Substitutions in a minibinder designed against a Rossellomorea marisflavi PTS EIIA protein

The starting design is a 94-residue minibinder that rests its first helix and three strands against a PTS EIIA type-2 domain-containing protein from Rossellomorea marisflavi. All structures and binding effects described here are predicted by computation, and none is measured.

Target sequence: MLLSPELIFLEQEFKTKEDIMNFIGDVSVKFNITDNKEALVRDLWQREKEYSTGLSESVALPHTKSDAVMEARICFIRLRNEVDWDSLDGKDVKYVFGILMPSSNLENLHLKVIASLATNLLEDEFKEKLESLETAEELYQYFTNQIGA

Starting binder sequence: QELTEEEFKEKVEELAKLLFDNVDEFVEKYRDEVQEALSEKLGEEVDVDDYEQKGDQITAAPEPNRAIVVMFARDKNDPNGEEKYFGFALDLKV

Here is the predicted structure of the unmutated complex.
């Protein structure tokens, strides 16, 4: 299972993209996604520096295939404040999907998630639900239905 | 001609399926764009046929009727080599 209510973080307050990357590392250790935060965060930055993962509509999807990832997972972070992500559309980010994959052959799952996110972000309803749903469980159920995570 | 919002969504959905489900067909359809972007990333003119490519990301661009595609590639002759990420825009007008 790629997503779970325990990996959905609402009302988070961070000042920088780096803070958010480190948070993803911290929760990844906490939930046994990795035993090596430093390597995971380095691999996230390696991908991010090649081309910004900031999509349209205030969404970023930092992602990596990493030897440090022991289990494929997705985390979702809704921020109280917008953060600069060098996004392709020039907008700051409020919603972060961390997509963490082992270096093994799980490429089909994360590619399907990324494709589904890209198409869902074209829908006004999806964008509205990112902000309006009030609990991790509501968001978990919604994402399971819309993204197949 | 400008696309309607619905036409644009449909084209992005078709593009995403091609990119993620059949990358070889995507590369053949957009060969010039892929080769130009990969060559720019590598700092030299290359042949896309020497590389294995996969889709990484697609999104609507800030400009109307455009999508931004991000891919990565690895030299077929260096299977343990570094994956190189590159991006380009596609104009989706009819």

Along the binder's first helix, Lys9 and Val12 meet target Leu122, Glu13 meets target Thr119, and Phe20 lies against target Leu111 and Ala115. On the first strand, binder Asp56 forms a salt bridge with target Arg47 and a hydrogen bond to target His63, while binder Gln57 and Thr59 cover target Leu55. The second and third strands reach target Leu88, Tyr51, Arg47 and Glu50.

For binding to the target, K41H is predicted to be beneficial. Lys41, in the binder's third helix, forms a salt bridge with target Glu50, whereas His41 has no lasting contact with the target. Elsewhere, binder Gln57 gains packing against target Leu61. The local contacts do not explain the gain, but it suggests that this salt bridge is dispensable. The mutant becomes the best design so far.

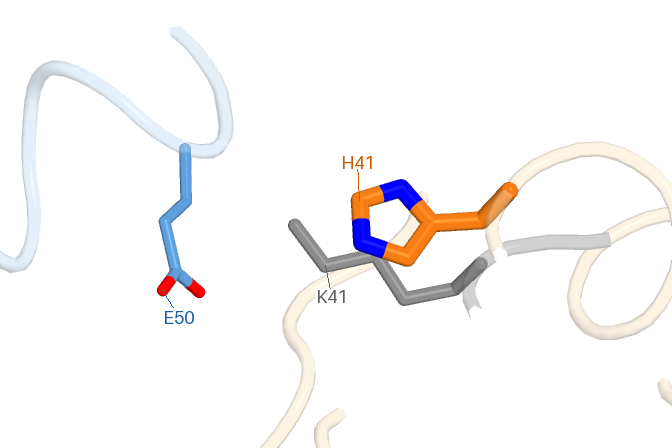
K41H near target Glu50, with the old side chain in gray, the new one in orange and target residues in blue. Only one of the repeated predictions is pictured each time, with dashes for its possible hydrogen bonds; some don't hold up in repeat predictions, and the text doesn't count them.

Versus the best design so far, A16I is predicted to bind far better. Ala16, in the binder's first helix, only grazes target Ala115, while Ile16 packs against target Ala115 and Ala118. Those small residues leave room on the target helix, which the larger hydrophobic side chain probably fills. Binder Phe20 also reaches target Ile114, binder Phe72 meets target Leu111, and binder Glu83 pairs with target Lys65, although binder Glu13 leaves target Thr119. A16I is carried forward.

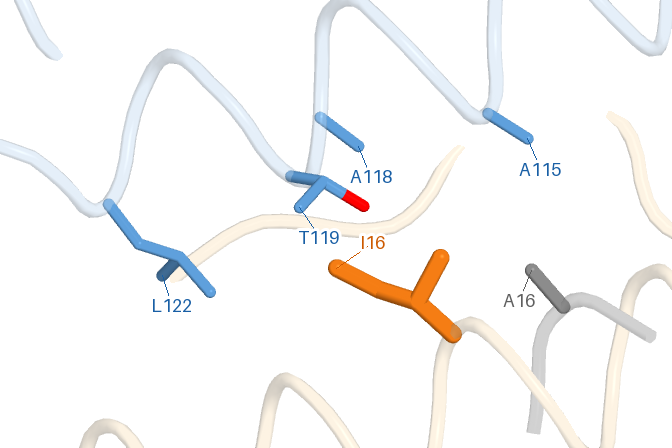
A16I beside target Ala115, Ala118, Thr119 and Leu122.

For this binder, F20I is expected to hinder binding. Phe20, one helical turn beyond binder Ile16, spans target Leu111, Ile114 and Ala115. Ile20 keeps only Leu111 of these and adds target Lys112. The binder shifts, forming some new contacts but separating its Val12 from target Leu122 and its Ile16 from target Ala118. Hydrophobicity alone seems insufficient here, and the ring's reach may help seat the whole helix. Phe20 is retained.

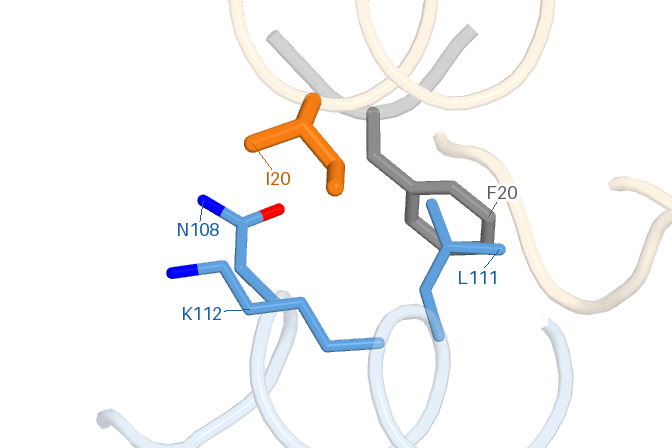
F20I near target Asn108, Leu111 and Lys112, with the old binder laid onto the new pose.

Taken on its own, T59V appears binding-neutral in the models. Thr59, on the binder's first strand, touches target Leu55 and hydrogen-bonds to target Ser56. Valine has a similar shape without the hydroxyl, so it keeps the Leu55 contact, gives up the bond and adds packing against target Leu88. The polar loss and nonpolar gain may roughly cancel. The substitution is not adopted.

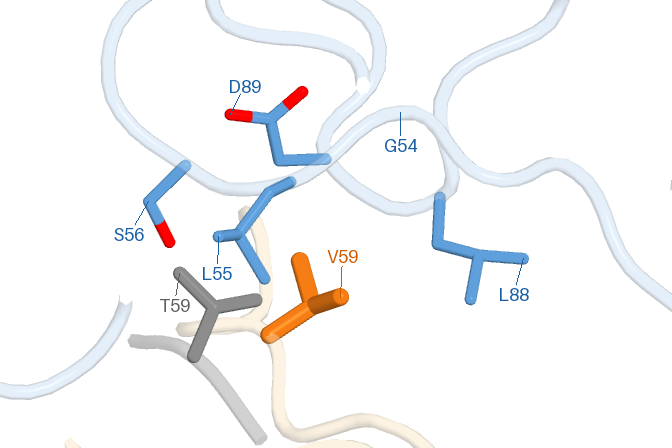
T59V with target Leu55, Ser56, Leu88 and Asp89.

With F20K, binding is expected to decrease sharply relative to the best design so far. Lys20 abandons the hydrophobic patch of target Leu111, Ile114 and Ala115 and merely brushes target Lys112. Binder Phe72 also loses target Leu111. A charged, flexible side chain is probably a poor cover for this surface, particularly beside another lysine, which would explain a larger penalty than isoleucine incurs. Phe20 again stays.

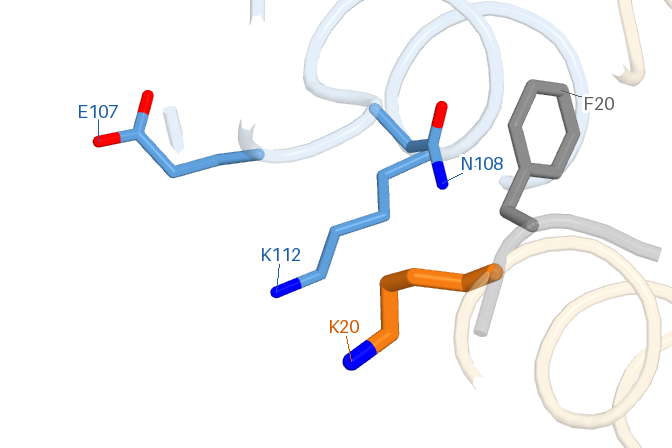
F20K near target Glu107, Asn108 and Lys112, with the old binder superposed on the new pose.

The K84Y form of the binder is predicted to grip the target about as tightly as the best design so far. Lys84, on the binder's third strand, scarcely reaches target Glu50, and Tyr84 finds no consistent partner. Neighboring binder Tyr85 loses a backbone hydrogen bond to Glu50 without evident cost. Position 84 seems peripheral, and the lysine is kept.

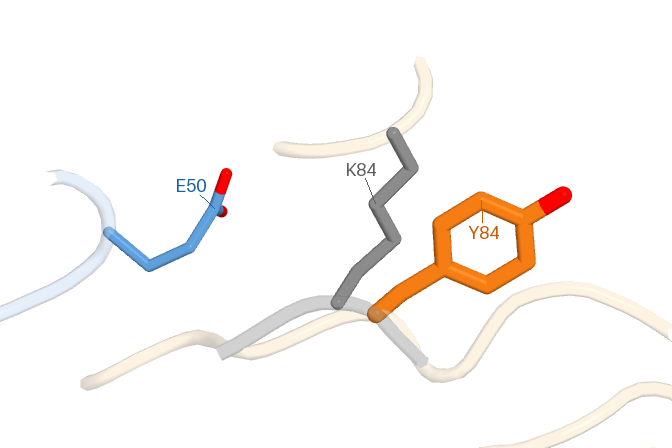
K84Y near target Glu50.

Together, I16R and P62N are predicted to be strongly detrimental. Beforehand, binder Ile16 sits against target Ala115 and Ala118, and binder Pro62, in a loop, rests on target Asp89. The mutant cannot be placed reliably on the target, so its contacts are unknown. A long, charged arginine may fit poorly against the alanines, and losing proline may loosen the loop, but the two effects cannot be separated. Neither substitution is kept.

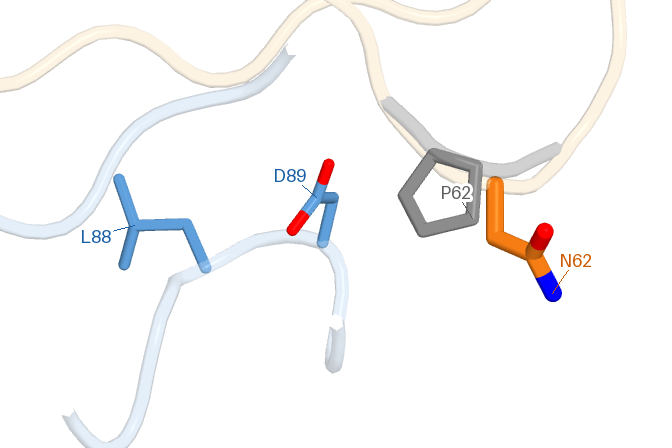
P62N near target Leu88 and Asp89, with the mutant laid onto the earlier design's pose.

Compared with the best design so far, Y85E is computed to bind worse. Tyr85, on the binder's third strand, lies across target Arg47 and Glu50. Glu85 forms a salt bridge with Arg47 and touches target Tyr51, but it also brings a negative charge close to Glu50. Repulsion and the loss of ring packing probably outweigh the new pairing, so a neutral aromatic residue may better suit this mixed-charge surface. Tyr85 remains.

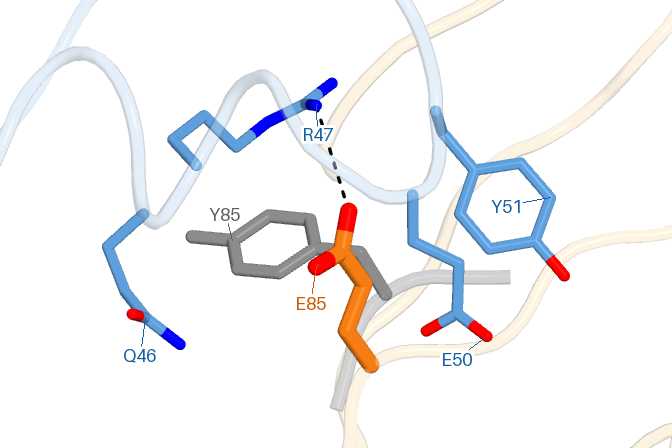
Y85E among target Gln46, Arg47, Glu50 and Tyr51.

In this binder, D56E is predicted to hinder binding. On the binder's first strand, Glu56 preserves the aspartate's salt bridge to target Arg47 and hydrogen bond to target His63, and adds packing against target His63 and Leu111. The contacts therefore do not account for the decline. One possibility is that the longer side chain pays in strain or lost flexibility to reach the same partners. Asp56 is retained.

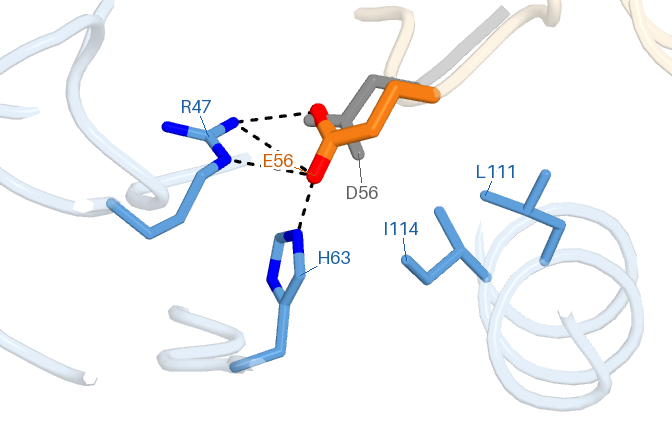
D56E with target Arg47, His63, Leu111 and Ile114.

By itself, T59Y appears to disfavor binding in the models. Binder Tyr59 contacts target Leu55, Ser56 and Leu88 but lacks the threonine's hydrogen bond to Ser56. Farther away, binder Phe20 loses target Ile114, and binder Glu13 approaches the like-charged target Glu123. Because valine gives up the same bond without penalty, the bulk of the ring is the likelier cause. The mutant is set aside.

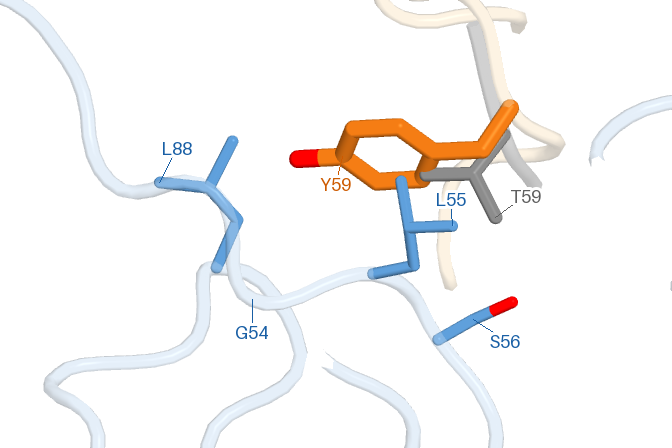
T59Y beside target Gly54, Leu55, Ser56 and Leu88.

Once D56L and E83A are combined, binding is expected to fall far below that of the best design so far. The pair removes two binder carboxylates: Asp56, which engages target Arg47 and His63, and the loop residue Glu83, which pairs with target Lys65. No dependable bound arrangement emerges. Neither new side chain can replace those polar interactions, though this mutant cannot show how much each loss matters. Both substitutions are dropped.

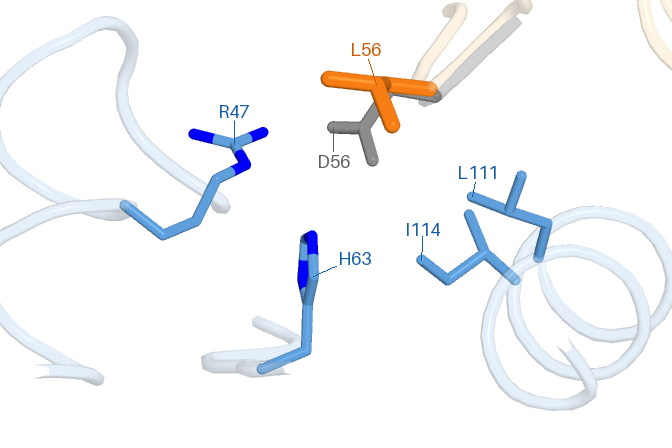
D56L near target Arg47, His63, Leu111 and Ile114.

The G55P form is predicted to grip the target more tightly. Gly55, on the binder's first strand, makes only glancing contact with target Leu111, whereas the proline ring packs against it. Proline may also steady the backbone next to binder Asp56, which now packs against target Arg47 as well. Binder Lys54 gains a salt bridge with target Glu107, while binder Phe72 and Glu83 lose their contacts with target Leu111 and Lys65, respectively. G55P joins K41H and A16I in the best design so far.

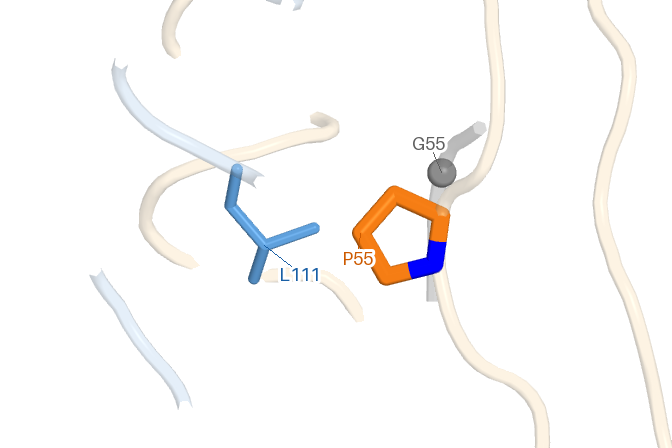
G55P beside target Leu111.

For target binding, D56H is computed to be highly detrimental. Binder His56 still touches and hydrogen-bonds to target Arg47 and His63, but a largely neutral histidine cannot supply the salt bridge. Polar contacts from binder Lys9, Gln57 and Thr59 to target Glu123, Thr53 and Ser56, respectively, also disappear. Alongside D56E, this suggests that the site prefers both a negative charge and a short side chain. Asp56 stays.

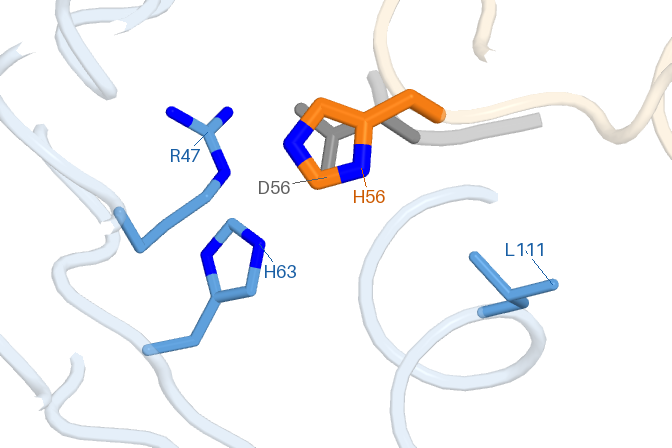
D56H with target Arg47, His63 and Leu111.

Versus the best design so far, the mutant carrying H41K and T59A is predicted to bind better. Binder Lys41 returns, restoring its salt bridge with target Glu50. Binder Ala59 stays against target Leu55 without the hydrogen bond to target Ser56, and binder Tyr85 loses its backbone bond to Glu50. Histidine was favored at position 41 in an earlier background, but neither substitution is tested alone in this one, so the gain belongs to the pair. Both are carried forward.

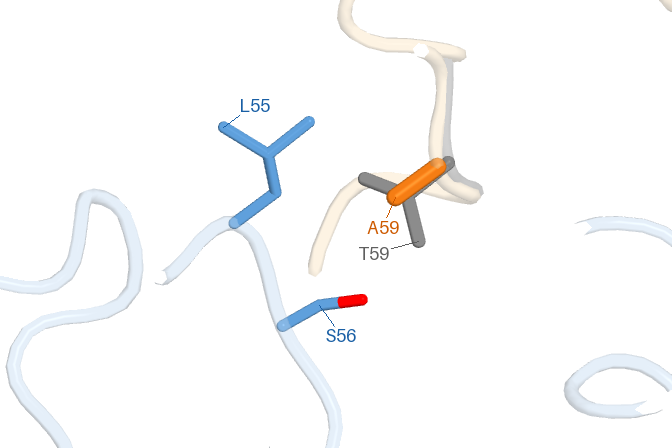
T59A beside target Leu55 and Ser56.

For this binder, K54E is expected to be binding-neutral. On the binder's first strand, Lys54 has no persistent target contact in the best design so far, despite its earlier pairing with target Glu107, and Glu54 has none either. Tolerance of a charge reversal suggests that the position contributes little. Lys54 is left in place.

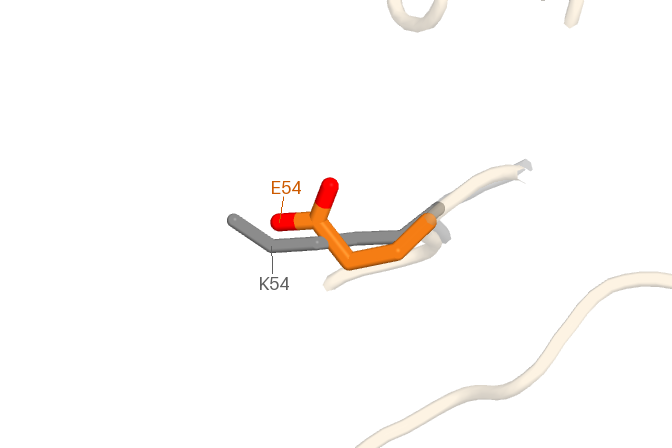
K54E, with no target residue close enough to be drawn.

Taken alone, A60P appears to leave predicted binding about unchanged. Ala60, on the binder's first strand, makes a backbone hydrogen bond to target Ser56. Proline, which has no backbone amide hydrogen, lacks that bond and instead leans against target Leu122. The exchange seems roughly even, and Ala60 is kept.

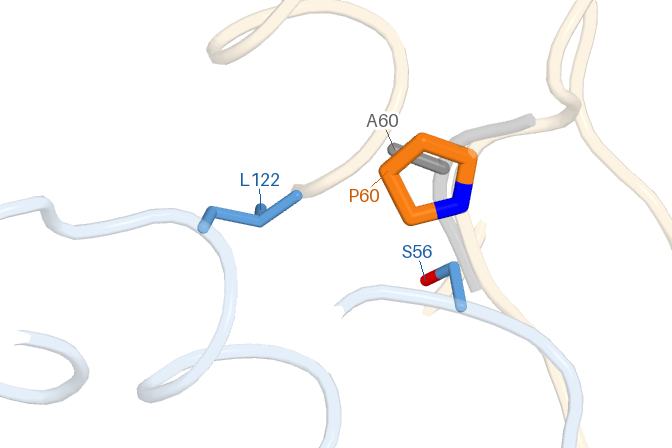
A60P near target Ser56 and Leu122.

With V70F, binding is expected to decrease relative to the best design so far. Val70, on the binder's second strand, contacts both target Tyr51 and Leu55, while Phe70 contacts only Tyr51. Binder Tyr85 gains interactions with target Arg47 and Tyr51, but binder Lys41 loses target Glu50 and binder Glu13 loses target Leu122. The ring may be too large for this space, forcing the interface to adjust. Val70 is retained.

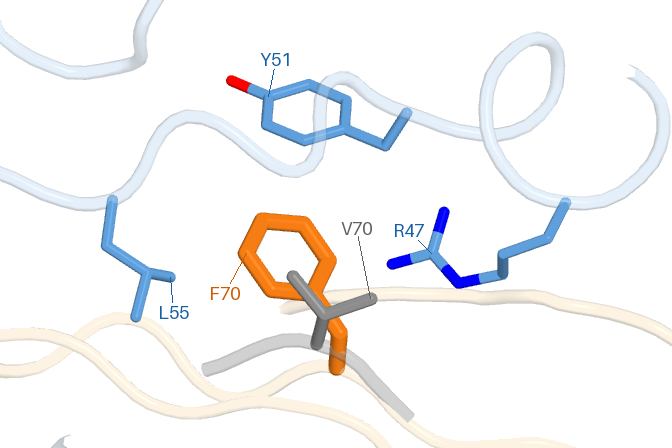
V70F among target Arg47, Tyr51 and Leu55.

The best design overall carries A16I, G55P and T59A, with position 41 back at its starting lysine. It is predicted to bind far better than the starting design, and its interface is modelled with confidence.

Final binder sequence: QELTEEEFKEKVEELIKLLFDNVDEFVEKYRDEVQEALSEKLGEEVDVDDYEQKPDQIAAAPEPNRAIVVMFARDKNDPNGEEKYFGFALDLKV

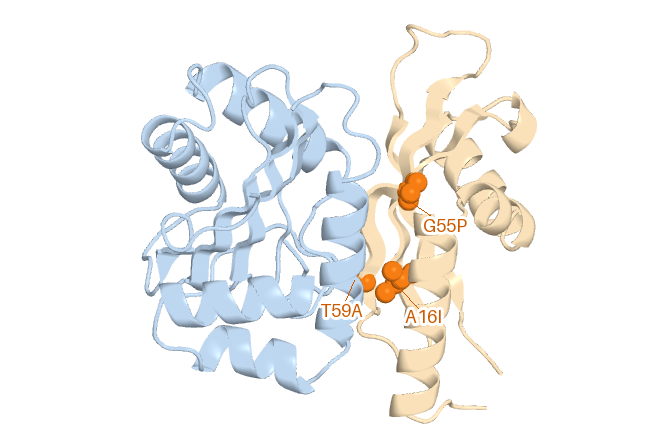
The whole final complex, with the target in pale blue, the binder in pale orange and the side chains that differ from the start as orange spheres.

The predictions favor a binder that covers the target's helical surface from Leu111 to Leu122 with well-fitted hydrophobic side chains. On the binder, that means isoleucine at position 16, phenylalanine at 20 and proline at 55, with Val12 alongside. They also favor a short acidic residue, aspartate, at binder position 56 to engage target Arg47 and His63. Near target Leu55 and Tyr51, compact side chains fare best: alanine, threonine or valine at binder position 59 and valine at 70. Tyrosine at binder position 85 suits the adjacent opposite charges of target Arg47 and Glu50.

The predictions argue against isoleucine or lysine at binder position 20, a longer or uncharged residue at 56, aromatic rings at 59 and 70, and glutamate at 85. Arginine at 16 is suspect, although it is tested only in a pair. Binder positions 54, 60 and 84 tolerate the substitutions tried, and the preference at 41 remains unsettled. Across the series, predicted binding seems to depend more on matching size and charge to each patch than on simply adding contacts.